The starting design is a 65-residue minibinder, and its target is a glutathione transferase from Aculeata.

Target sequence: MLVADRRKVAQSTAICRYLAKQYDLAGKTDWANLHIDATVDTIHDIRHRIAAFHYEEDEKVKAAKRKAAEETLLFILERLDQQVKENDGYFYDGTLSWADLTFVALLDYLNFMYKSDLIENYENLKLLEKKVLLLPKIKNWIERRPVSEF

Starting design: SLSAEARYLTGEMQHFRPMLDIFRELAEERKREDSSPENPERNKESDEMIRLFEEIIDEARRRQR

The predicted pose of the binder on its target:
């Protein structure tokens, strides 16, 4: 059962990539997709690192895992923030991609697991979030989000 | 324990719900804009993938019961 569930997470990422291509949210070249895919992988690495301590039940092990993860998390977030700055407000080449959507779609879950505002100190990531949340195409998602469902 | 692992995997799957909702909206918009019969297969393929995506997410939620 747990192995099958982890395969479903991997299937879901592949489905997202396929759909992104169908709706012009992927790169137009192999080079562009290399960078966009790498950014998506980095975002999921953040998710894995936070989940590793969030779901740990032993309080001593949880505290140790959190401490070990925090320096790397902050380094990764700083790099992502700089990446958005250098790419005119998006993760890649000044244009919306599924990397931007993946990041913003995950934020509520990441903040829930982290128990804090993960991007409080990252102005370019905050601006990216605002831009994505203003897109008319995600209106149903915004209206359906529960206040504290996690 | 198994309960902790179940919560972890359920949380993993729920982060895909916003992406599912975004793609559903994009699919509906394309159907409204694409009145051409040239692309019925493109819409069918996308609809099938969206249905599979939803089934994967919903299966994880059902295991919480």
């Amino acid at each position: 059962m747990l192995v099958a569930d982890r395969r479903k997470v991997a299937q879901s990422t592949a489905i997202c990539r396929y759909l992104a291509k169908q709706y012009d949210l992927a790169g137009k070249t192999d080079w562009a997709n290399l960078h966009i895919d790498a950014t998506v992988d980095t975002i999921h690495d953040i998710r894995h690192r936070i989940a590793a301590f969030h779901y740990e039940e032993d309080e001593k092990v949880k505290a140790a895992k959190r401490k070990a993860a925090e320096e790397t998390l902050l380094f990764i977030l700083e790099r992502l923030d700089q990446q958005v700055k250098e790419n005119d407000g998006y993760f890649y080449d000044g244009t919306l991609s599924w990397a931007d959507l993946t990041f913003v779609a995950l934020l509520d879950y990441l903040n829930f697991m982290y128990k804090s505002d993960l991007i409080e100190n990252y102005e370019n990531l905050k601006l990216l979030e605002k831009k994505v949340l203003l897109l008319p195409k995600i209106k149903n998602w915004i209206e359906r989000r529960p206040v504290s469902e996690f | 324990s198994l309960s902790a692992e179940a919560r972890y995997l359920t949380g993993e799957m729920q982060h895909f719900r916003p992406m599912l909702d975004i793609f559903r909206e994009l699919a509906e918009e394309r159907k409204r804009e694409d009145s051409s019969p040239e692309n019925p297969e493109r819409n069918k393929e996308s609809d099938e993938m969206i249905r599979l995506f939803e089934e994967i997410i919903d299966e994880a939620r059902r295991r919480q019961r």

The binder lays two helices against a mostly helical surface. The first runs from the target's Y55 and R47, past C16, to Y23 and W141. The second lies along the target's K8, I15 and L19. Every structure and binding outcome here comes from prediction, and none from measurement. Each variant is compared with the parent sequence, the best design up to that point.

## P18I

Would the P18I variant bind the target more weakly than the parent sequence, or more strongly?

Result: More strongly, by prediction. In the first helix, isoleucine rests against the target's A105 and W141, just as proline did. Proline lacks a backbone NH and strains a helix, so the replacement may steady the helix while keeping a nonpolar contact. P18I is carried forward.

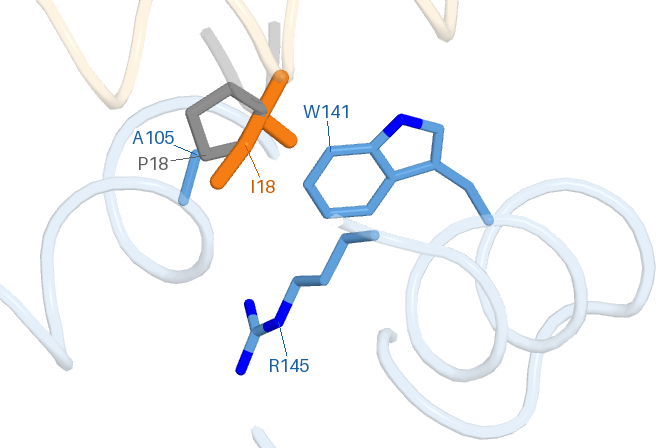
P18I beside the target's A105, W141 and R145, with the old side chain gray, the new one orange and target residues blue. Each close-up shows one of several predicted models, with close polar atoms joined by dashes; a bond that most other predictions lack is treated as absent in the text.

## R7K

What consequence does R7K have for binding?

Result: Predicted binding becomes weaker. Both side chains are positive, and both only graze the target's Y55 from the first helix, so the contacts do not explain the drop. Arginine stays.

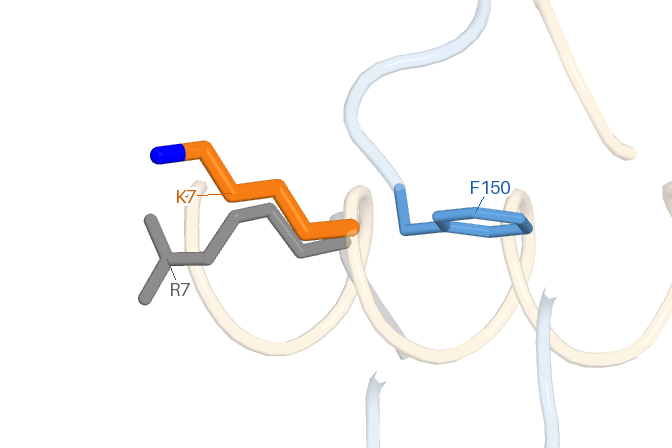
R7K, shown with the target's F150.

## H15V

What is the expected affinity change for the H15V variant?

Result: A decrease. Histidine, midway along the first helix, touches the target's H44, A105 and L106. Valine keeps L106 and picks up Y109 but loses the other two, while the binder's E12 loses its hydrogen bonds to Y109. The shorter side chain probably fills this site less well, and H15 remains.

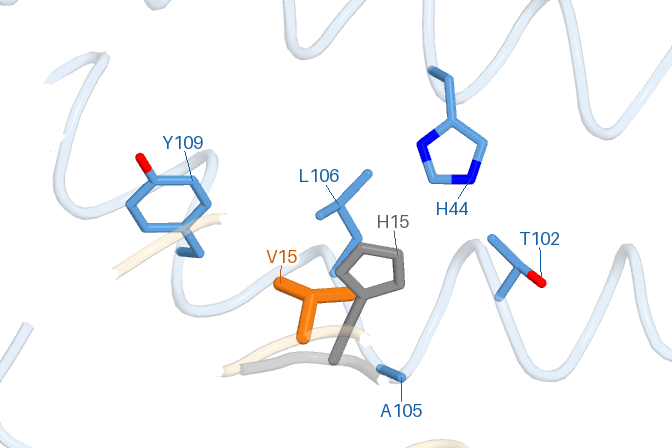
H15V among the target's H44, T102, A105, L106 and Y109.

## I50V

Would I50V disrupt binding to the target?

Result: Yes, severely, in the prediction. Isoleucine on the second helix meets the target's L19, whereas valine makes no lasting contact. One methylene group apparently decides whether this position reaches the surface. I50 is kept.

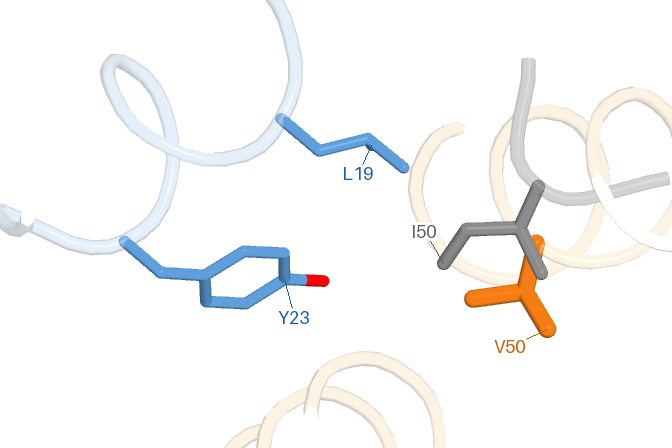
I50V near the target's L19 and Y23.

## F16Q

Would F16Q bind more weakly than the parent sequence, or more strongly?

Result: Much more weakly, according to the model. From the first helix, phenylalanine covers the target's V9, S12, T13 and C16, while glutamine only brushes S12. A flexible amide seems a poor substitute for a broad nonpolar ring. The parent sequence stands.

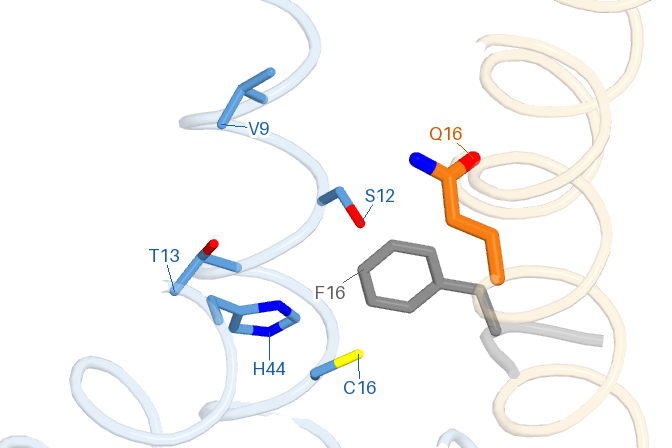
F16Q with the target's V9, S12, T13, C16 and H44.

## F53E

What does F53E do to binding?

Result: Predicted binding becomes far weaker. This second-helix phenylalanine lies against the target's S12, I15 and C16. The variant cannot be placed on the target with confidence, so its contacts are unknown, but burying a negative charge on this uncharged patch would probably be costly. F53 stays.

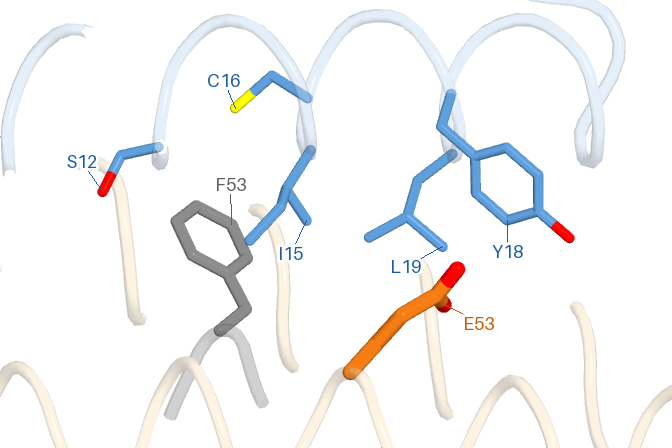
F53E, laid onto the earlier design's pose, with the target's S12, I15, C16, Y18 and L19.

## E12T

How is affinity expected to change with E12T?

Result: It increases. Glutamate in the first helix forms a salt bridge with the target's R47 and hydrogen bonds with Y109. Threonine gives these up and hydrogen-bonds to R47 instead. The binder's Y8 also gains a hydrogen bond to R47, and its R7 settles against the target's Y55. The smaller residue may let this end of the helix sit closer. E12T joins the parent sequence.

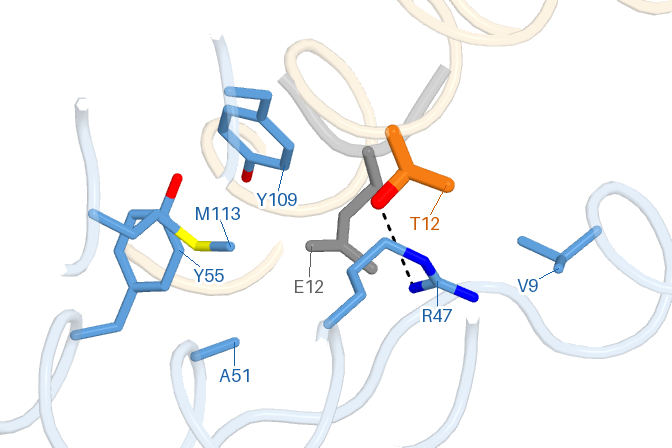
E12T with the target's V9, R47, A51, Y55, Y109 and M113.

## L26Q+A60V

Would L26Q+A60V disrupt binding?

Result: No, predicted binding looks undisturbed. At position 26 in the first helix, glutamine keeps leucine's contact with the target's Y23 but loses K137. At position 60 in the second, valine touches the target's K8 as alanine did. The pair is tolerated, though opposing effects could cancel, and neither replacement is adopted.

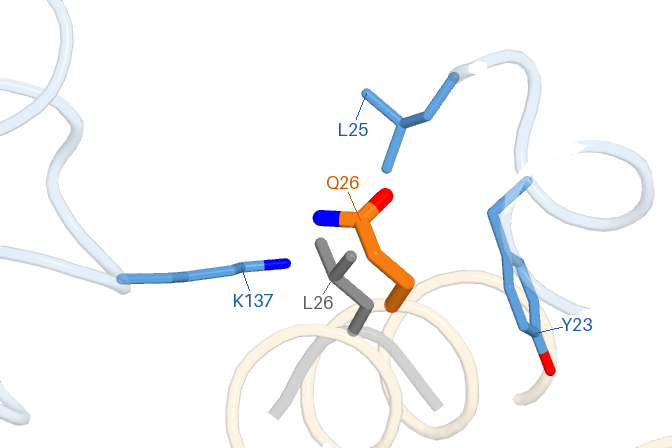
L26Q beside the target's Y23, L25 and K137.

## R7K with T12 present

Would R7K now bind more weakly than the parent sequence, or more strongly?

Result: Probably neither; the predictions are roughly equal. Arginine now leans on the target's Y55, and lysine does likewise. The earlier penalty does not recur, which suggests that this replacement's effect depends on its neighbors. With no gain, R7 is retained.

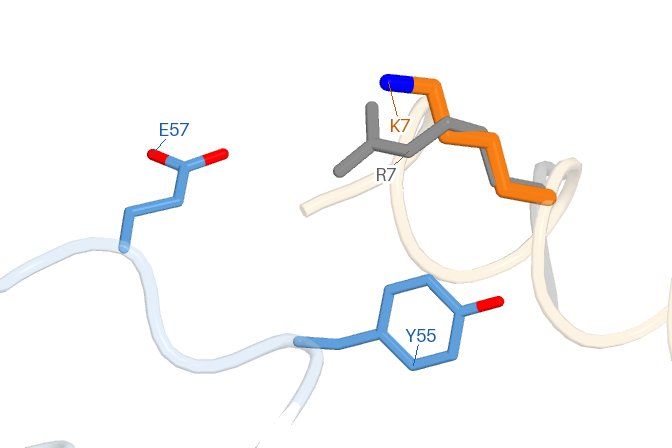
R7K near the target's Y55 and E57.

## I22M+E25N

What consequence does I22M+E25N have for binding?

Result: Modelled binding becomes weaker. Both positions lie late in the first helix. Methionine adds the target's L101 and A105 to isoleucine's contact with I138. Asparagine trades glutamate's salt bridge to the target's R144 for a hydrogen bond, and touches K137 and W141. Nearby, the binder's L26 and R30 lose contacts. The additions apparently fail to repay the losses, but neither replacement can be blamed alone. Both are dropped.

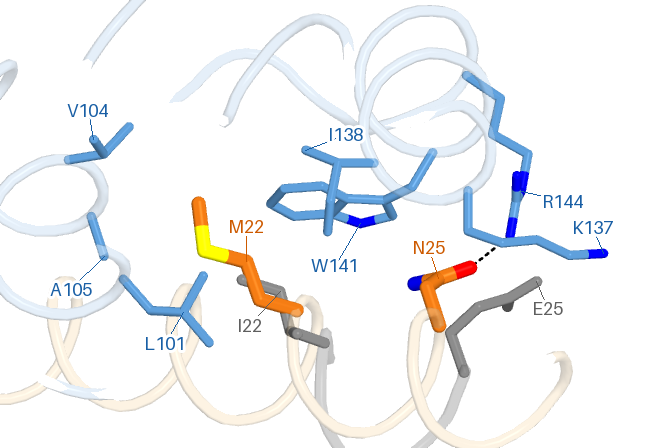
I22M+E25N with the target's L101, A105, K137, I138, W141 and R144.

## M19Q

What is the expected affinity change for M19Q?

Result: A large decrease. Methionine extends from the first helix to the target's C16, L101, T102 and A105, and glutamine keeps only C16. The two are similar in length, so the likely problem is a polar amide in a largely nonpolar pocket. M19 remains.

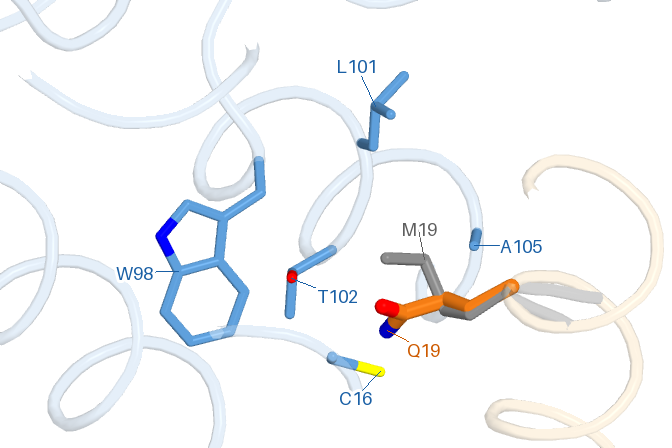
M19Q among the target's C16, W98, L101, T102 and A105.

## L9Y+D21N

Would L9Y+D21N disrupt binding to the target?

Result: No, the pair enhances predicted binding. Early in the first helix, leucine touches only the target's D5, while tyrosine spans M1, D5, K8 and V9. Farther along, changing aspartate to asparagine removes a charge and moves the contact from the target's W141 to N140. The ring's wider coverage is a plausible cause, but neither replacement is tested alone. Both are carried forward.

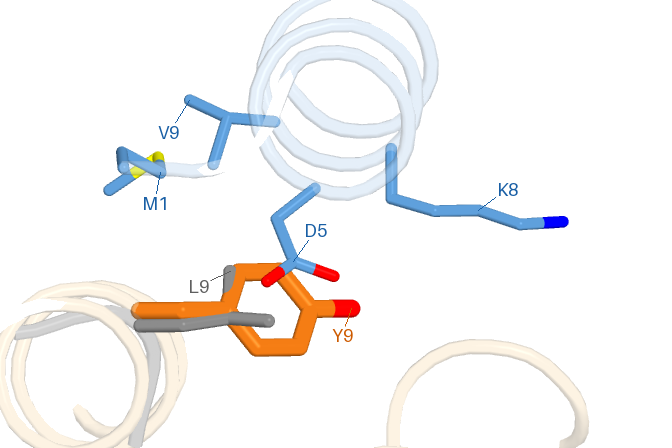
L9Y with the target's M1, D5, K8 and V9.

## R63H

Would R63H bind more weakly than the parent sequence, or more strongly?

Result: Far more weakly, as computed. Arginine at the end of the second helix forms a salt bridge with the target's D5. Histidine, shorter and mostly neutral, hydrogen-bonds to the target's K8 instead, and the binder's Y9 and F16 both lose touch with the target's V9. That wider disturbance may add to the cost of the lost charge pair. R63 stays.

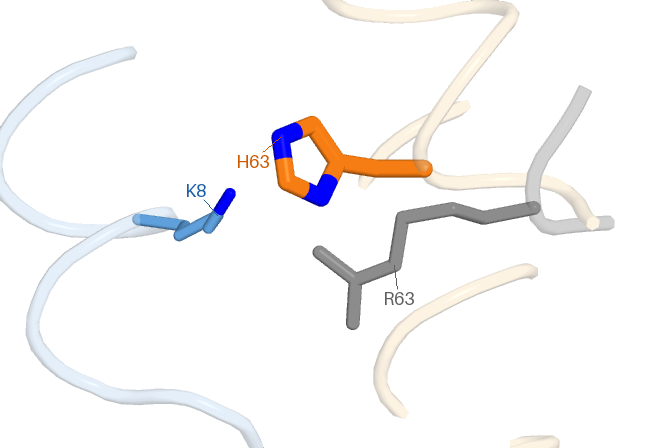
R63H beside the target's K8, with the old binder laid onto the new pose.

## I22V

What does I22V do to binding?

Result: Predicted binding is essentially unchanged. Isoleucine now touches the target's L101, I138 and W141, and valine keeps only I138. The same shortening that proves costly at binder position 50 is tolerated here, perhaps because one nonpolar contact survives. The parent sequence keeps I22.

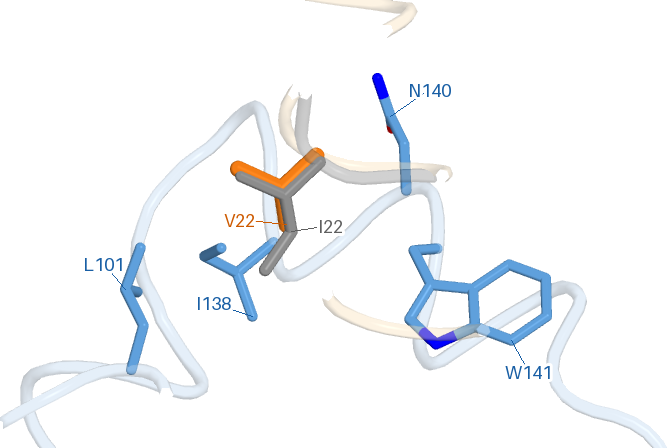
I22V near the target's L101, I138, N140 and W141.

## F16M

What affinity change is expected for F16M?

Result: A large decrease. Methionine retains the target's S12 but loses phenylalanine's contacts with V9, T13 and C16. Taken with F16Q, this suggests that being nonpolar is not enough, and that the ring's breadth and rigidity matter. F16 is kept.

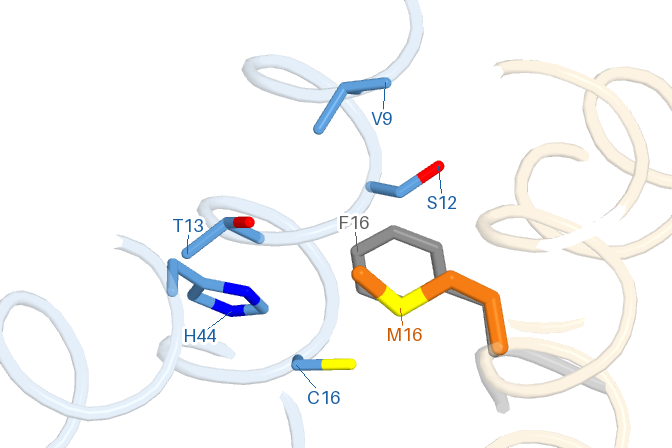
F16M with the target's V9, S12, T13, C16 and H44.

## H15A+R63A

Would H15A+R63A disrupt binding?

Result: Yes, predicted binding suffers. Alanine at position 15 keeps the target's L106 but loses A105, and alanine at 63 gives up the salt bridge to the target's D5 with no steady contact in return. Either could contribute. The drop is milder than for R63H, so the missing bridge probably does not explain all of that earlier loss. Neither replacement is adopted.

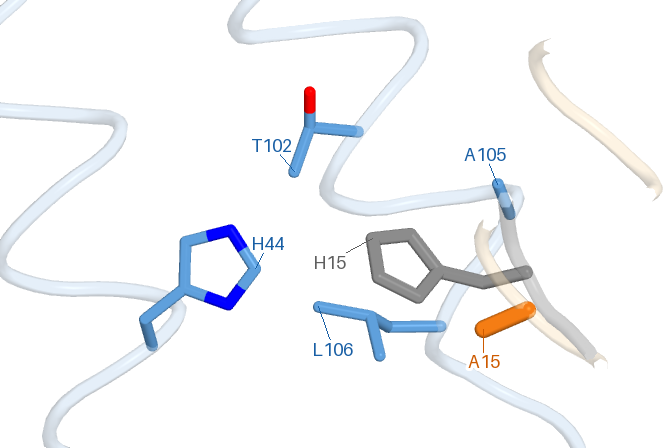
H15A near the target's H44, T102, A105 and L106.

## R61L

Would R61L bind more weakly than the parent sequence, or more strongly?

Result: Probably neither; they are predicted to be about equal. Neither side chain holds a contact with the target from this second-helix position, so leucine presumably has nothing to bury against. R61 remains.

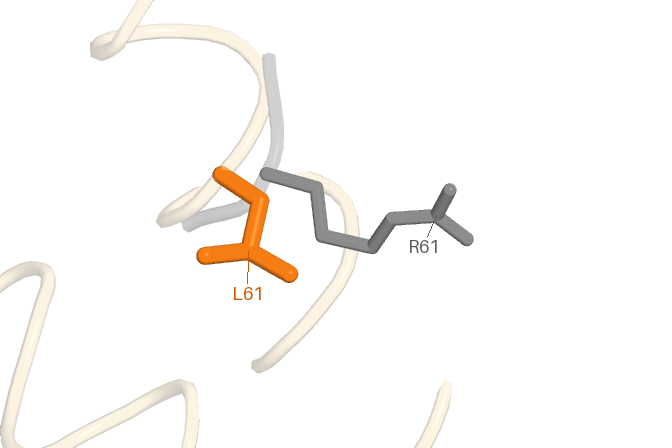
R61L, with no target residue close enough to be drawn.

## What the target wants from a binder

The best design overall carries L9Y+E12T+P18I+D21N. It is predicted to bind far better than the starting design, and its interface is modelled with confidence.

Final design: SLSAEARYYTGTMQHFRIMLNIFRELAEERKREDSSPENPERNKESDEMIRLFEEIIDEARRRQR

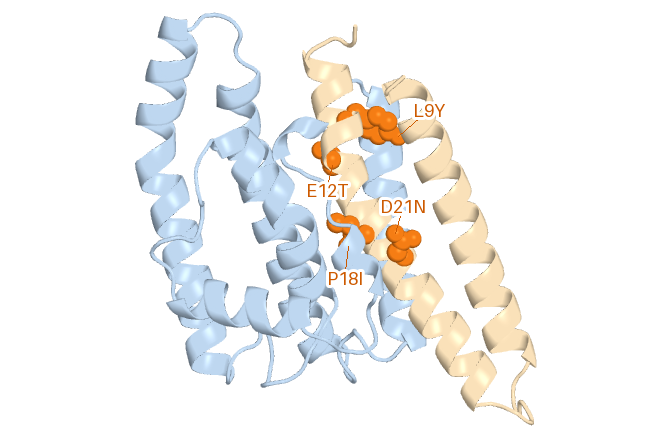
The final complex, with the target pale blue, the binder pale orange and side chains that differ from the start as orange spheres.

The predictions favor a nonpolar core drawn from both binder helices. That means phenylalanines at 16 and 53 over the target's S12 and C16, methionine at 19 reaching the target's L101, and isoleucine at 50 reaching its L19. Binder position 18 does better with isoleucine than proline against the target's A105 and W141.

Around that core, the predictions favor threonine at 12, hydrogen-bonded alongside the binder's Y8 to the target's R47. They also favor histidine at 15 by the target's A105 and L106, and arginine at 63 paired with its D5. Tyrosine at 9 and asparagine at 21 are supported only as a pair. Valine at 22 and leucine at 61 are tolerated.

The changes to avoid, by these predictions, are polar or charged side chains in the core, loss of the ring at 16, shortening at 15 or 50, and histidine at 63.